# Design review: a minibinder against flagellar FliJ

The target was the flagellar FliJ protein from Chromobacteriaceae.

Target sequence: MNPPIRQLDLLLTLRRRDGEKLETELAAKRRLQERYRRNIERLEQLNAASGATAAAGHPALAMNCAGYKSHLAGLKQTQQQDLRLAEADAEVSRGRLEAARRREEQVRQLREALALDWRHQMQRAEQKRTDETAGQAWLRGRGAW

Starting binder sequence: NALRRRRARPDLRRLKRVLRGYNRNLRRALRIAEAEGDEGAAAIVRGAIRFHSRKFETMMDEFRAIIA

Computed backbone of the complex, before any changes:
């Protein structure tokens, strides 16, 4: 095997592993985003549901409901802020993954170009050896006749 | 990761406190409704206790997963 092709095969393996690691990291960051989104939705559902207990008509419950809704809104706001940070972090990771994929593709293209060139060199060498063998047999045949 | 844990841990404590406070007042409202014989109001409050407790358990699990 051509040593530069072997070196490119090793580099391609490393680039592929880099991409796989970044894919795993991005997937984890996307799962974190989904956890924040689910929490925000649940906080909204709790806020909406607390109105039904206020309709039961007890003044102390009505005052407690307002305080409860205010606390839920505060928690929702912090989840929304954390979601935006998680989204930004995932966007950075996505960019790194795309860059890693581009680097892998560049190595793959170079490796394939060298492999094709090496095969053409082997074909020319084999054709030359075959032509030389046929030429020697022809000359020997002419000398006999 | 450390910043994520710093923000999620106070949120978990706040969620627990909010649940306990709301639950306490719902149980007080339940006792008042039962003492007045208002079964309609009592049923509403019992449903609220179950619904909010279930949603809070799910959210507490999600906050724990974020902290971990």

All structures and effects described here were computed, and none was measured in an experiment.

## Ala41Tyr

Predicted affinity fell with Ala41Tyr, an edit in the binder's second helix. The alanine had only grazed target His58, in a loop, and the tyrosine design could not be placed reliably on FliJ. A large ring may have been too bulky here. The starting sequence remained the working design.

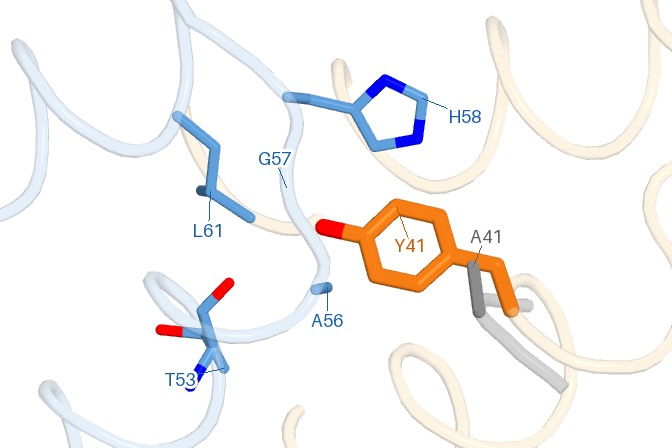
Ala41Tyr laid onto the earlier pose, with the old side chain in gray, the new one in orange and target residues, including Thr53, His58 and Leu61, in blue. Dashes in these pictures mark polar contacts in a single prediction; the text follows the consensus of the predictions, so the two can differ.

## Val18Thr

Val18Thr, in the first helix, left predicted affinity about the same. Threonine lay against target Tyr68 and His71 as valine had, suggesting that its similar branched shape sufficed despite the added hydroxyl. Elsewhere, binder Arg7 traded a hydrogen bond to target Gln81 for contact with Leu85, and binder Glu62 lost its salt bridge to target Arg42. The edit was not kept.

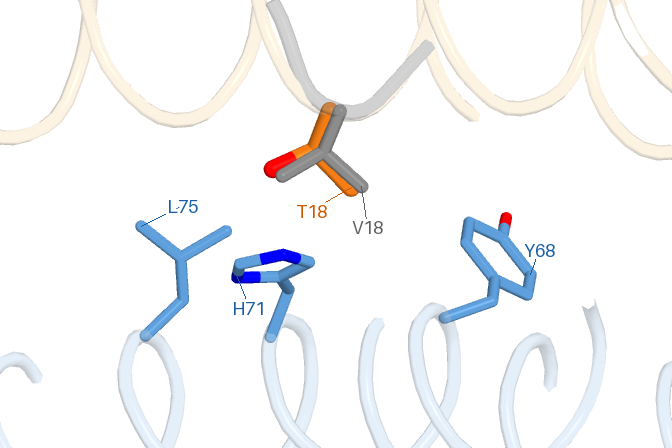
Val18Thr beside target Tyr68, His71 and Leu75.

## Glu62Lys

With Glu62Lys, predicted affinity fell sharply. From the second helix, the glutamate had formed salt bridges with target Arg35, Arg38 and Arg42. The lysine design gave no dependable binding pose, probably because reversing the charge turned attraction to this arginine cluster into repulsion. Glutamate stayed.

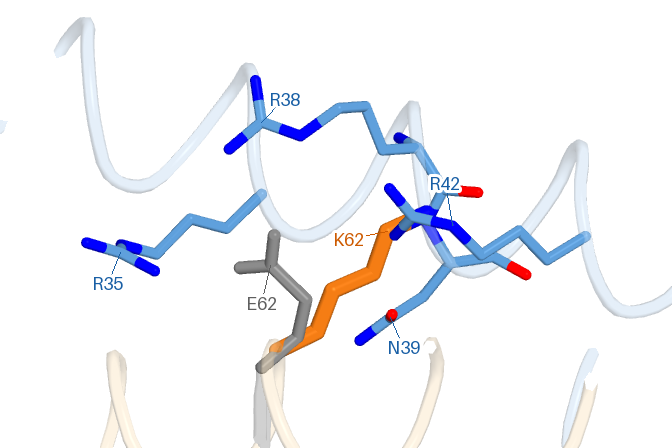
Glu62Lys overlaid on the earlier pose, with target Arg35, Arg38, Asn39 and Arg42.

## Phe56Ile

The second-helix edit Phe56Ile made little difference to predicted affinity and was not adopted. Phenylalanine had touched target Leu46 and Tyr68, whereas isoleucine reached only Tyr68. Binder Met59 gained contact with target Asn39, while binder Arg7 lost its hydrogen bond to target Gln81 and binder Ile66 its contact with target Tyr36. A smaller hydrophobic side chain appeared tolerable here.

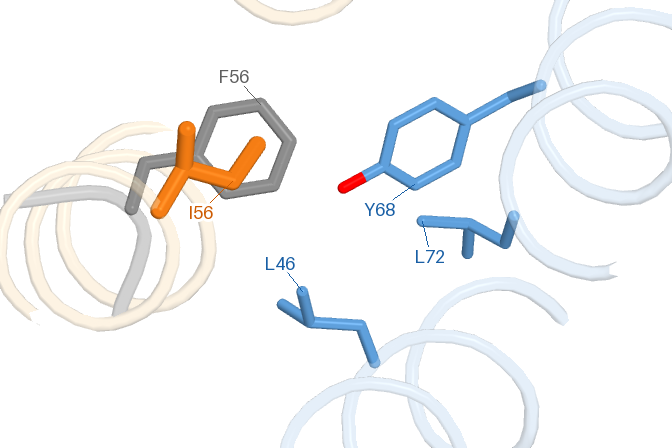
Phe56Ile with target Leu46, Tyr68 and Leu72.

## Glu36Ser

Glu36Ser lowered predicted affinity and was set aside. This first-helix glutamate had made only marginal contact with target His58, and the serine design's placement was uncertain. So faint a contact did not explain the loss, although serine's weaker preference for helices may have contributed.

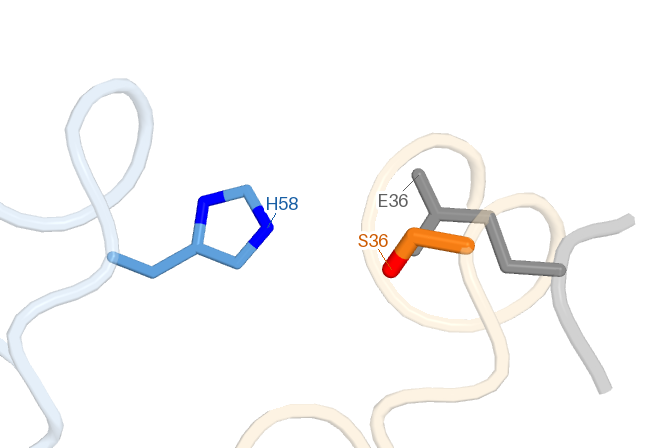
Glu36Ser near target His58.

## Arg14Ala

The Arg14Ala design showed a fall in predicted affinity. Arginine had rested against target Gly74 and Leu75 from the first helix, and no reliable complex emerged with alanine. Arginine's long hydrocarbon stem can provide packing surface, which a methyl group probably could not replace. The working design kept Arg14.

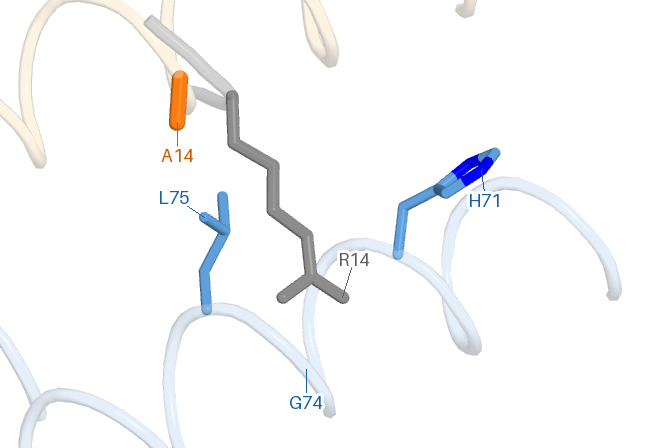
Arg14Ala alongside target His71, Gly74 and Leu75.

## Phe63Ser

Predicted affinity dropped steeply with Phe63Ser, in the second helix. The phenylalanine ring had lain against target Gln79, while the serine design had no well-defined position on the target. Removing so much nonpolar bulk plausibly left this part of the interface poorly filled, and the edit was discarded.

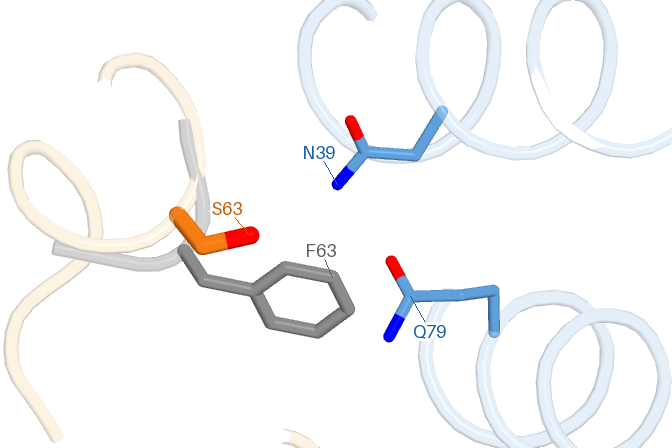
Phe63Ser superimposed on the earlier pose, near target Asn39 and Gln79.

## Phe63Asn

Phe63Asn also reduced predicted affinity, though less severely than serine. The model was too uncertain to show whether asparagine preserved the ring's contact with target Gln79. Its greater size may have softened the loss, but both polar replacements pointed to a need for hydrophobic bulk. The working design was unchanged.

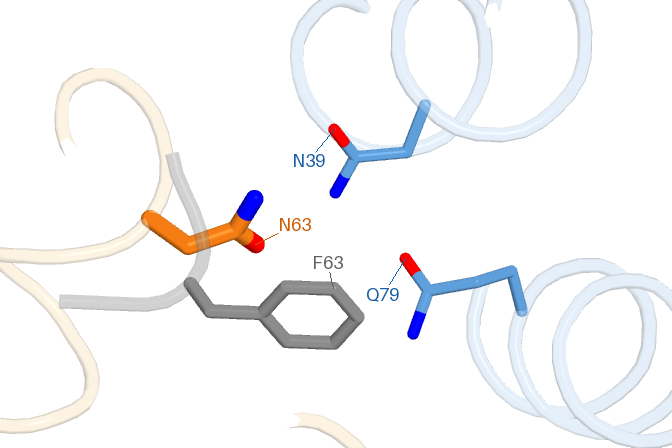
Phe63Asn laid onto the earlier pose beside target Asn39 and Gln79.

## Arg17Gln

After Arg17Gln, in the first helix, predicted affinity fell. The arginine had no consistent contact with FliJ, and the glutamine design could not be positioned with confidence, so the contacts offered no explanation. Arginine was retained.

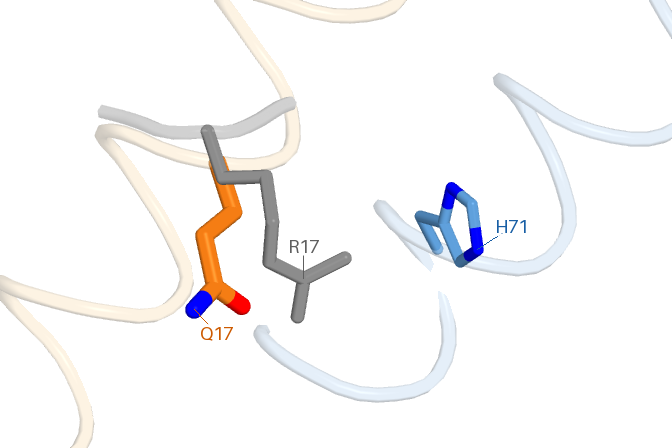
Arg17Gln shown with target His71.

## His52Val

His52Val brought a large fall in predicted affinity. This second-helix histidine had nestled against target Leu46, Ser50 and Tyr68 and made a hydrogen bond to Tyr68. No trustworthy pose was found with valine, whose shorter side chain cannot hydrogen-bond. The lost bond, the lost ring or both could have been responsible, and histidine stayed.

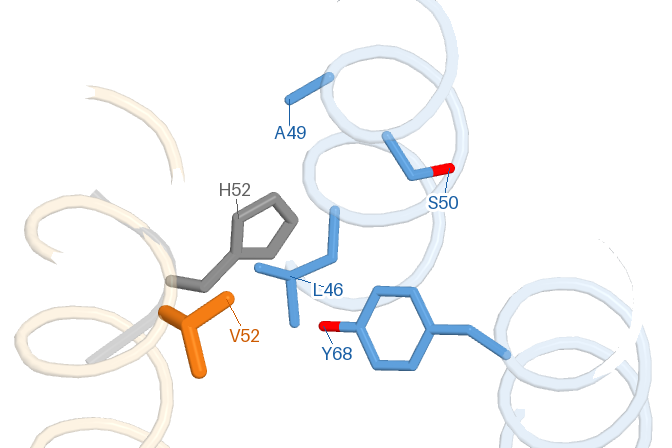
His52Val on the earlier pose, among target Leu46, Ala49, Ser50 and Tyr68.

## Tyr22Arg

With Tyr22Arg, predicted affinity fell far below that of the working design. The first-helix tyrosine had leaned on target Tyr68, and the arginine design lacked a convincing binding arrangement. A flexible, charged side chain was probably a poor substitute for contact between aromatic rings. The edit was dropped.

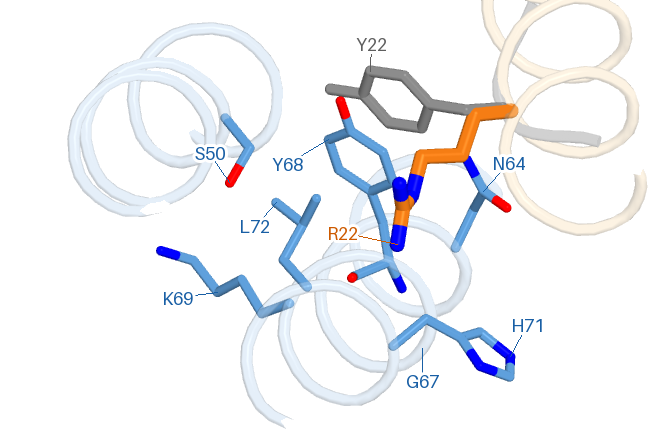
Tyr22Arg overlaid on the earlier pose, with target residues including Asn64, Tyr68, His71 and Leu72.

## Glu62Gln

Predicted affinity declined with Glu62Gln, though less than it had with lysine. Glutamine has nearly the shape of glutamate but cannot form its salt bridges to target Arg35, Arg38 and Arg42, and the resulting pose was unreliable. Together, the edits at this position suggested that charge mattered: removing it was costly, and reversing it more so. Glu62 remained in the binder.

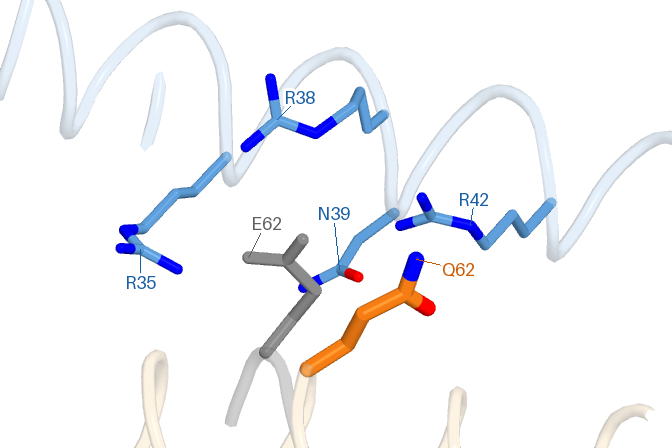
Glu62Gln placed on the earlier pose, facing target Arg35, Arg38, Asn39 and Arg42.

## Arg4Phe

Predicted affinity rose sharply with Arg4Phe, near the start of the first helix. Arginine had contacted only target Leu32, whereas phenylalanine also reached Tyr36, Leu85 and Ala86. This largely hydrophobic patch probably suited an aromatic ring much better than a charged group.

Elsewhere, binder Arg7 gave up its hydrogen bond to target Gln81 and met Leu85, while binder Ala29 and Ala41 gained contact with target Ala60 and His58, respectively. This became the working design.

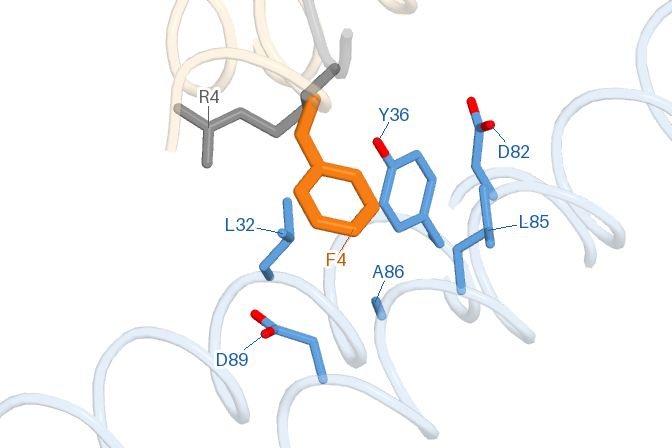
Arg4Phe among target residues including Leu32, Tyr36, Leu85 and Ala86.

## Met59Leu

Adding Met59Leu to the Phe4 design held predicted affinity roughly level. Leucine preserved the second-helix methionine's contacts with target Arg42 and Leu43 and added Asn39, which binder Phe63 now touched too. However, binder Asp11 lost a hydrogen bond to target Gln79, and binder Glu62 its salt bridge to target Arg42. Gains and losses may have cancelled, and the edit was not carried forward.

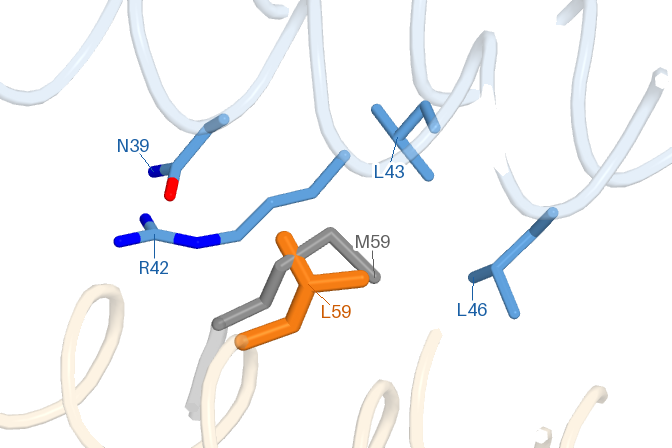
Met59Leu with target Asn39, Arg42, Leu43 and Leu46.

## Arg14Val

Arg14Val sent predicted affinity down steeply. Arginine's packing against target Gly74 and Leu75 gave way to an uncertain pose. Like alanine, valine probably lacked the necessary reach, and its branching close to the backbone also suits a helix less well. The working design again kept arginine.

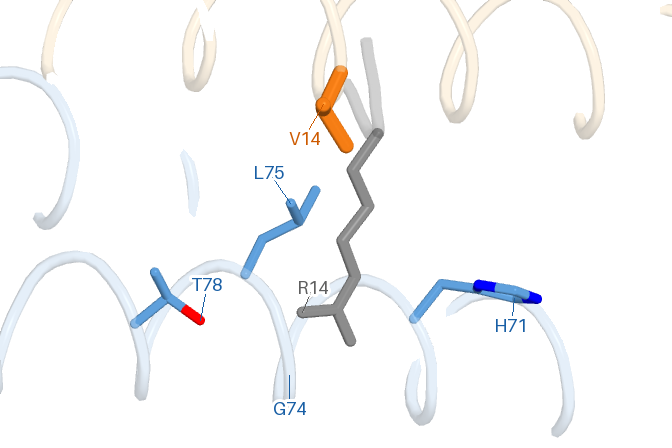
Arg14Val next to target His71, Gly74, Leu75 and Thr78.

## Phe4Gln

Phe4Gln produced a fall in predicted affinity. Glutamine still touched target Leu32 and made a hydrogen bond to Tyr36, but lost the ring's packing against Tyr36, Leu85 and Ala86. Binder Ile66 gained contact with target Arg35. The new interactions apparently did not repay the loss of hydrophobic coverage, so phenylalanine stayed.

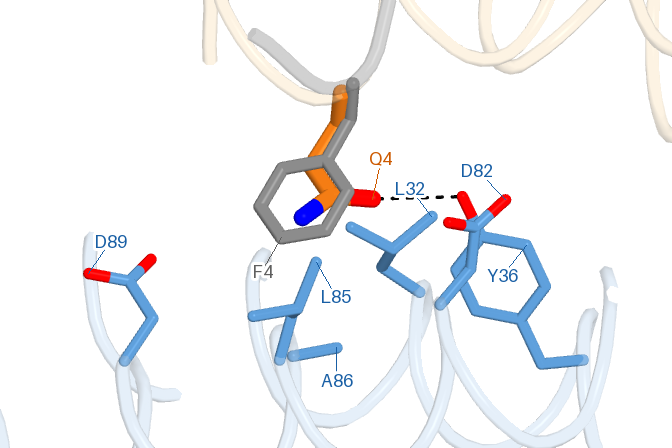
Phe4Gln with nearby target residues, including Leu32, Tyr36, Leu85 and Ala86.

## Asp11Thr

With Asp11Thr, in the first helix, predicted affinity rose. Aspartate had touched target Thr78 and hydrogen-bonded to Gln79, but its negative charge sat close to that of target Asp82. Threonine merely brushed target Leu75, Thr78 and Gln79, so relief of repulsion plausibly outweighed the lost hydrogen bond.

Other shifts may have contributed. Binder Phe4, Ile32 and Ile66 gained contact with target Asp89, His58 and Arg35, respectively, while binder Ala29 and Ala41 lost theirs with target Ala60 and His58. Thr11 joined Phe4 in the working design.

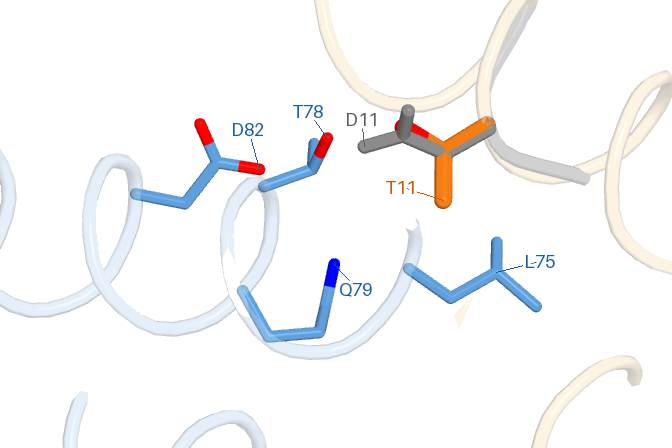
Asp11Thr beside target Leu75, Thr78, Gln79 and Asp82.

## Phe63Met

Phe63Met raised predicted affinity further and was kept. Methionine maintained the contact with target Gln79 and also reached target Tyr36. Unlike serine and asparagine, it preserved a sizeable nonpolar side chain, and its flexibility may have allowed a closer fit than the rigid ring.

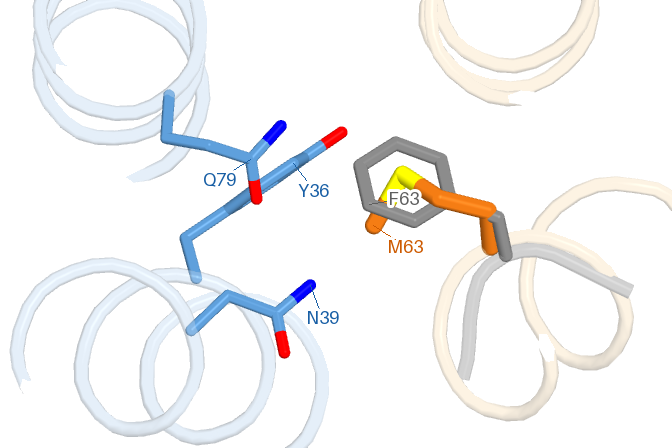
Phe63Met with target Tyr36, Asn39 and Gln79.

## Arg4Phe, Asp11Thr and Phe63Met together

The highest-ranked design of the series carried Arg4Phe, Asp11Thr and Phe63Met. Its predicted affinity was far above that of the starting sequence, and its interface was modelled with confidence.

Final binder sequence: NALFRRRARPTLRRLKRVLRGYNRNLRRALRIAEAEGDEGAAAIVRGAIRFHSRKFETMMDEMRAIIA

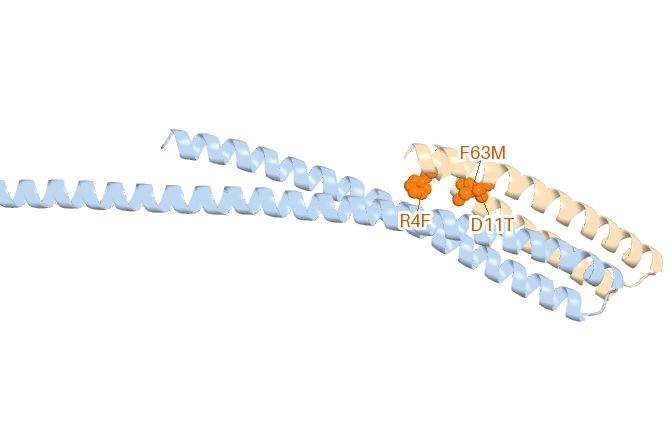
The whole final complex, with the target in pale blue, the binder in pale orange and the side chains from Arg4Phe, Asp11Thr and Phe63Met as orange spheres.

## What the predictions favored against FliJ

The predictions favored substantial nonpolar side chains around target Tyr36. Binder position 4 did best with an aromatic ring spanning target Leu32, Tyr36, Leu85 and Ala86, and position 63 with a methionine reaching target Tyr36 and Gln79. Around target Tyr68, the preferred binder residues were an aromatic Tyr22 and a hydrogen-bonding His52, while the long Arg14 covered target Gly74 and Leu75.

Charge preferences were local. Binder position 62 favored an acid facing target Arg35, Arg38 and Arg42, whereas position 11, near target Asp82, did better with neutral threonine. Binder positions 18, 56 and 59 each accepted a conservative replacement without predicted gain.

The edits to avoid, by these predictions, were polar or charged residues at binder position 4, small polar residues at 63, short side chains at 14, loss of the rings at 22 and 52, and a neutral or positive residue at 62. Ala41Tyr, Glu36Ser and Arg17Gln also lowered predicted affinity, so having little contact with FliJ did not make a binder position free to change.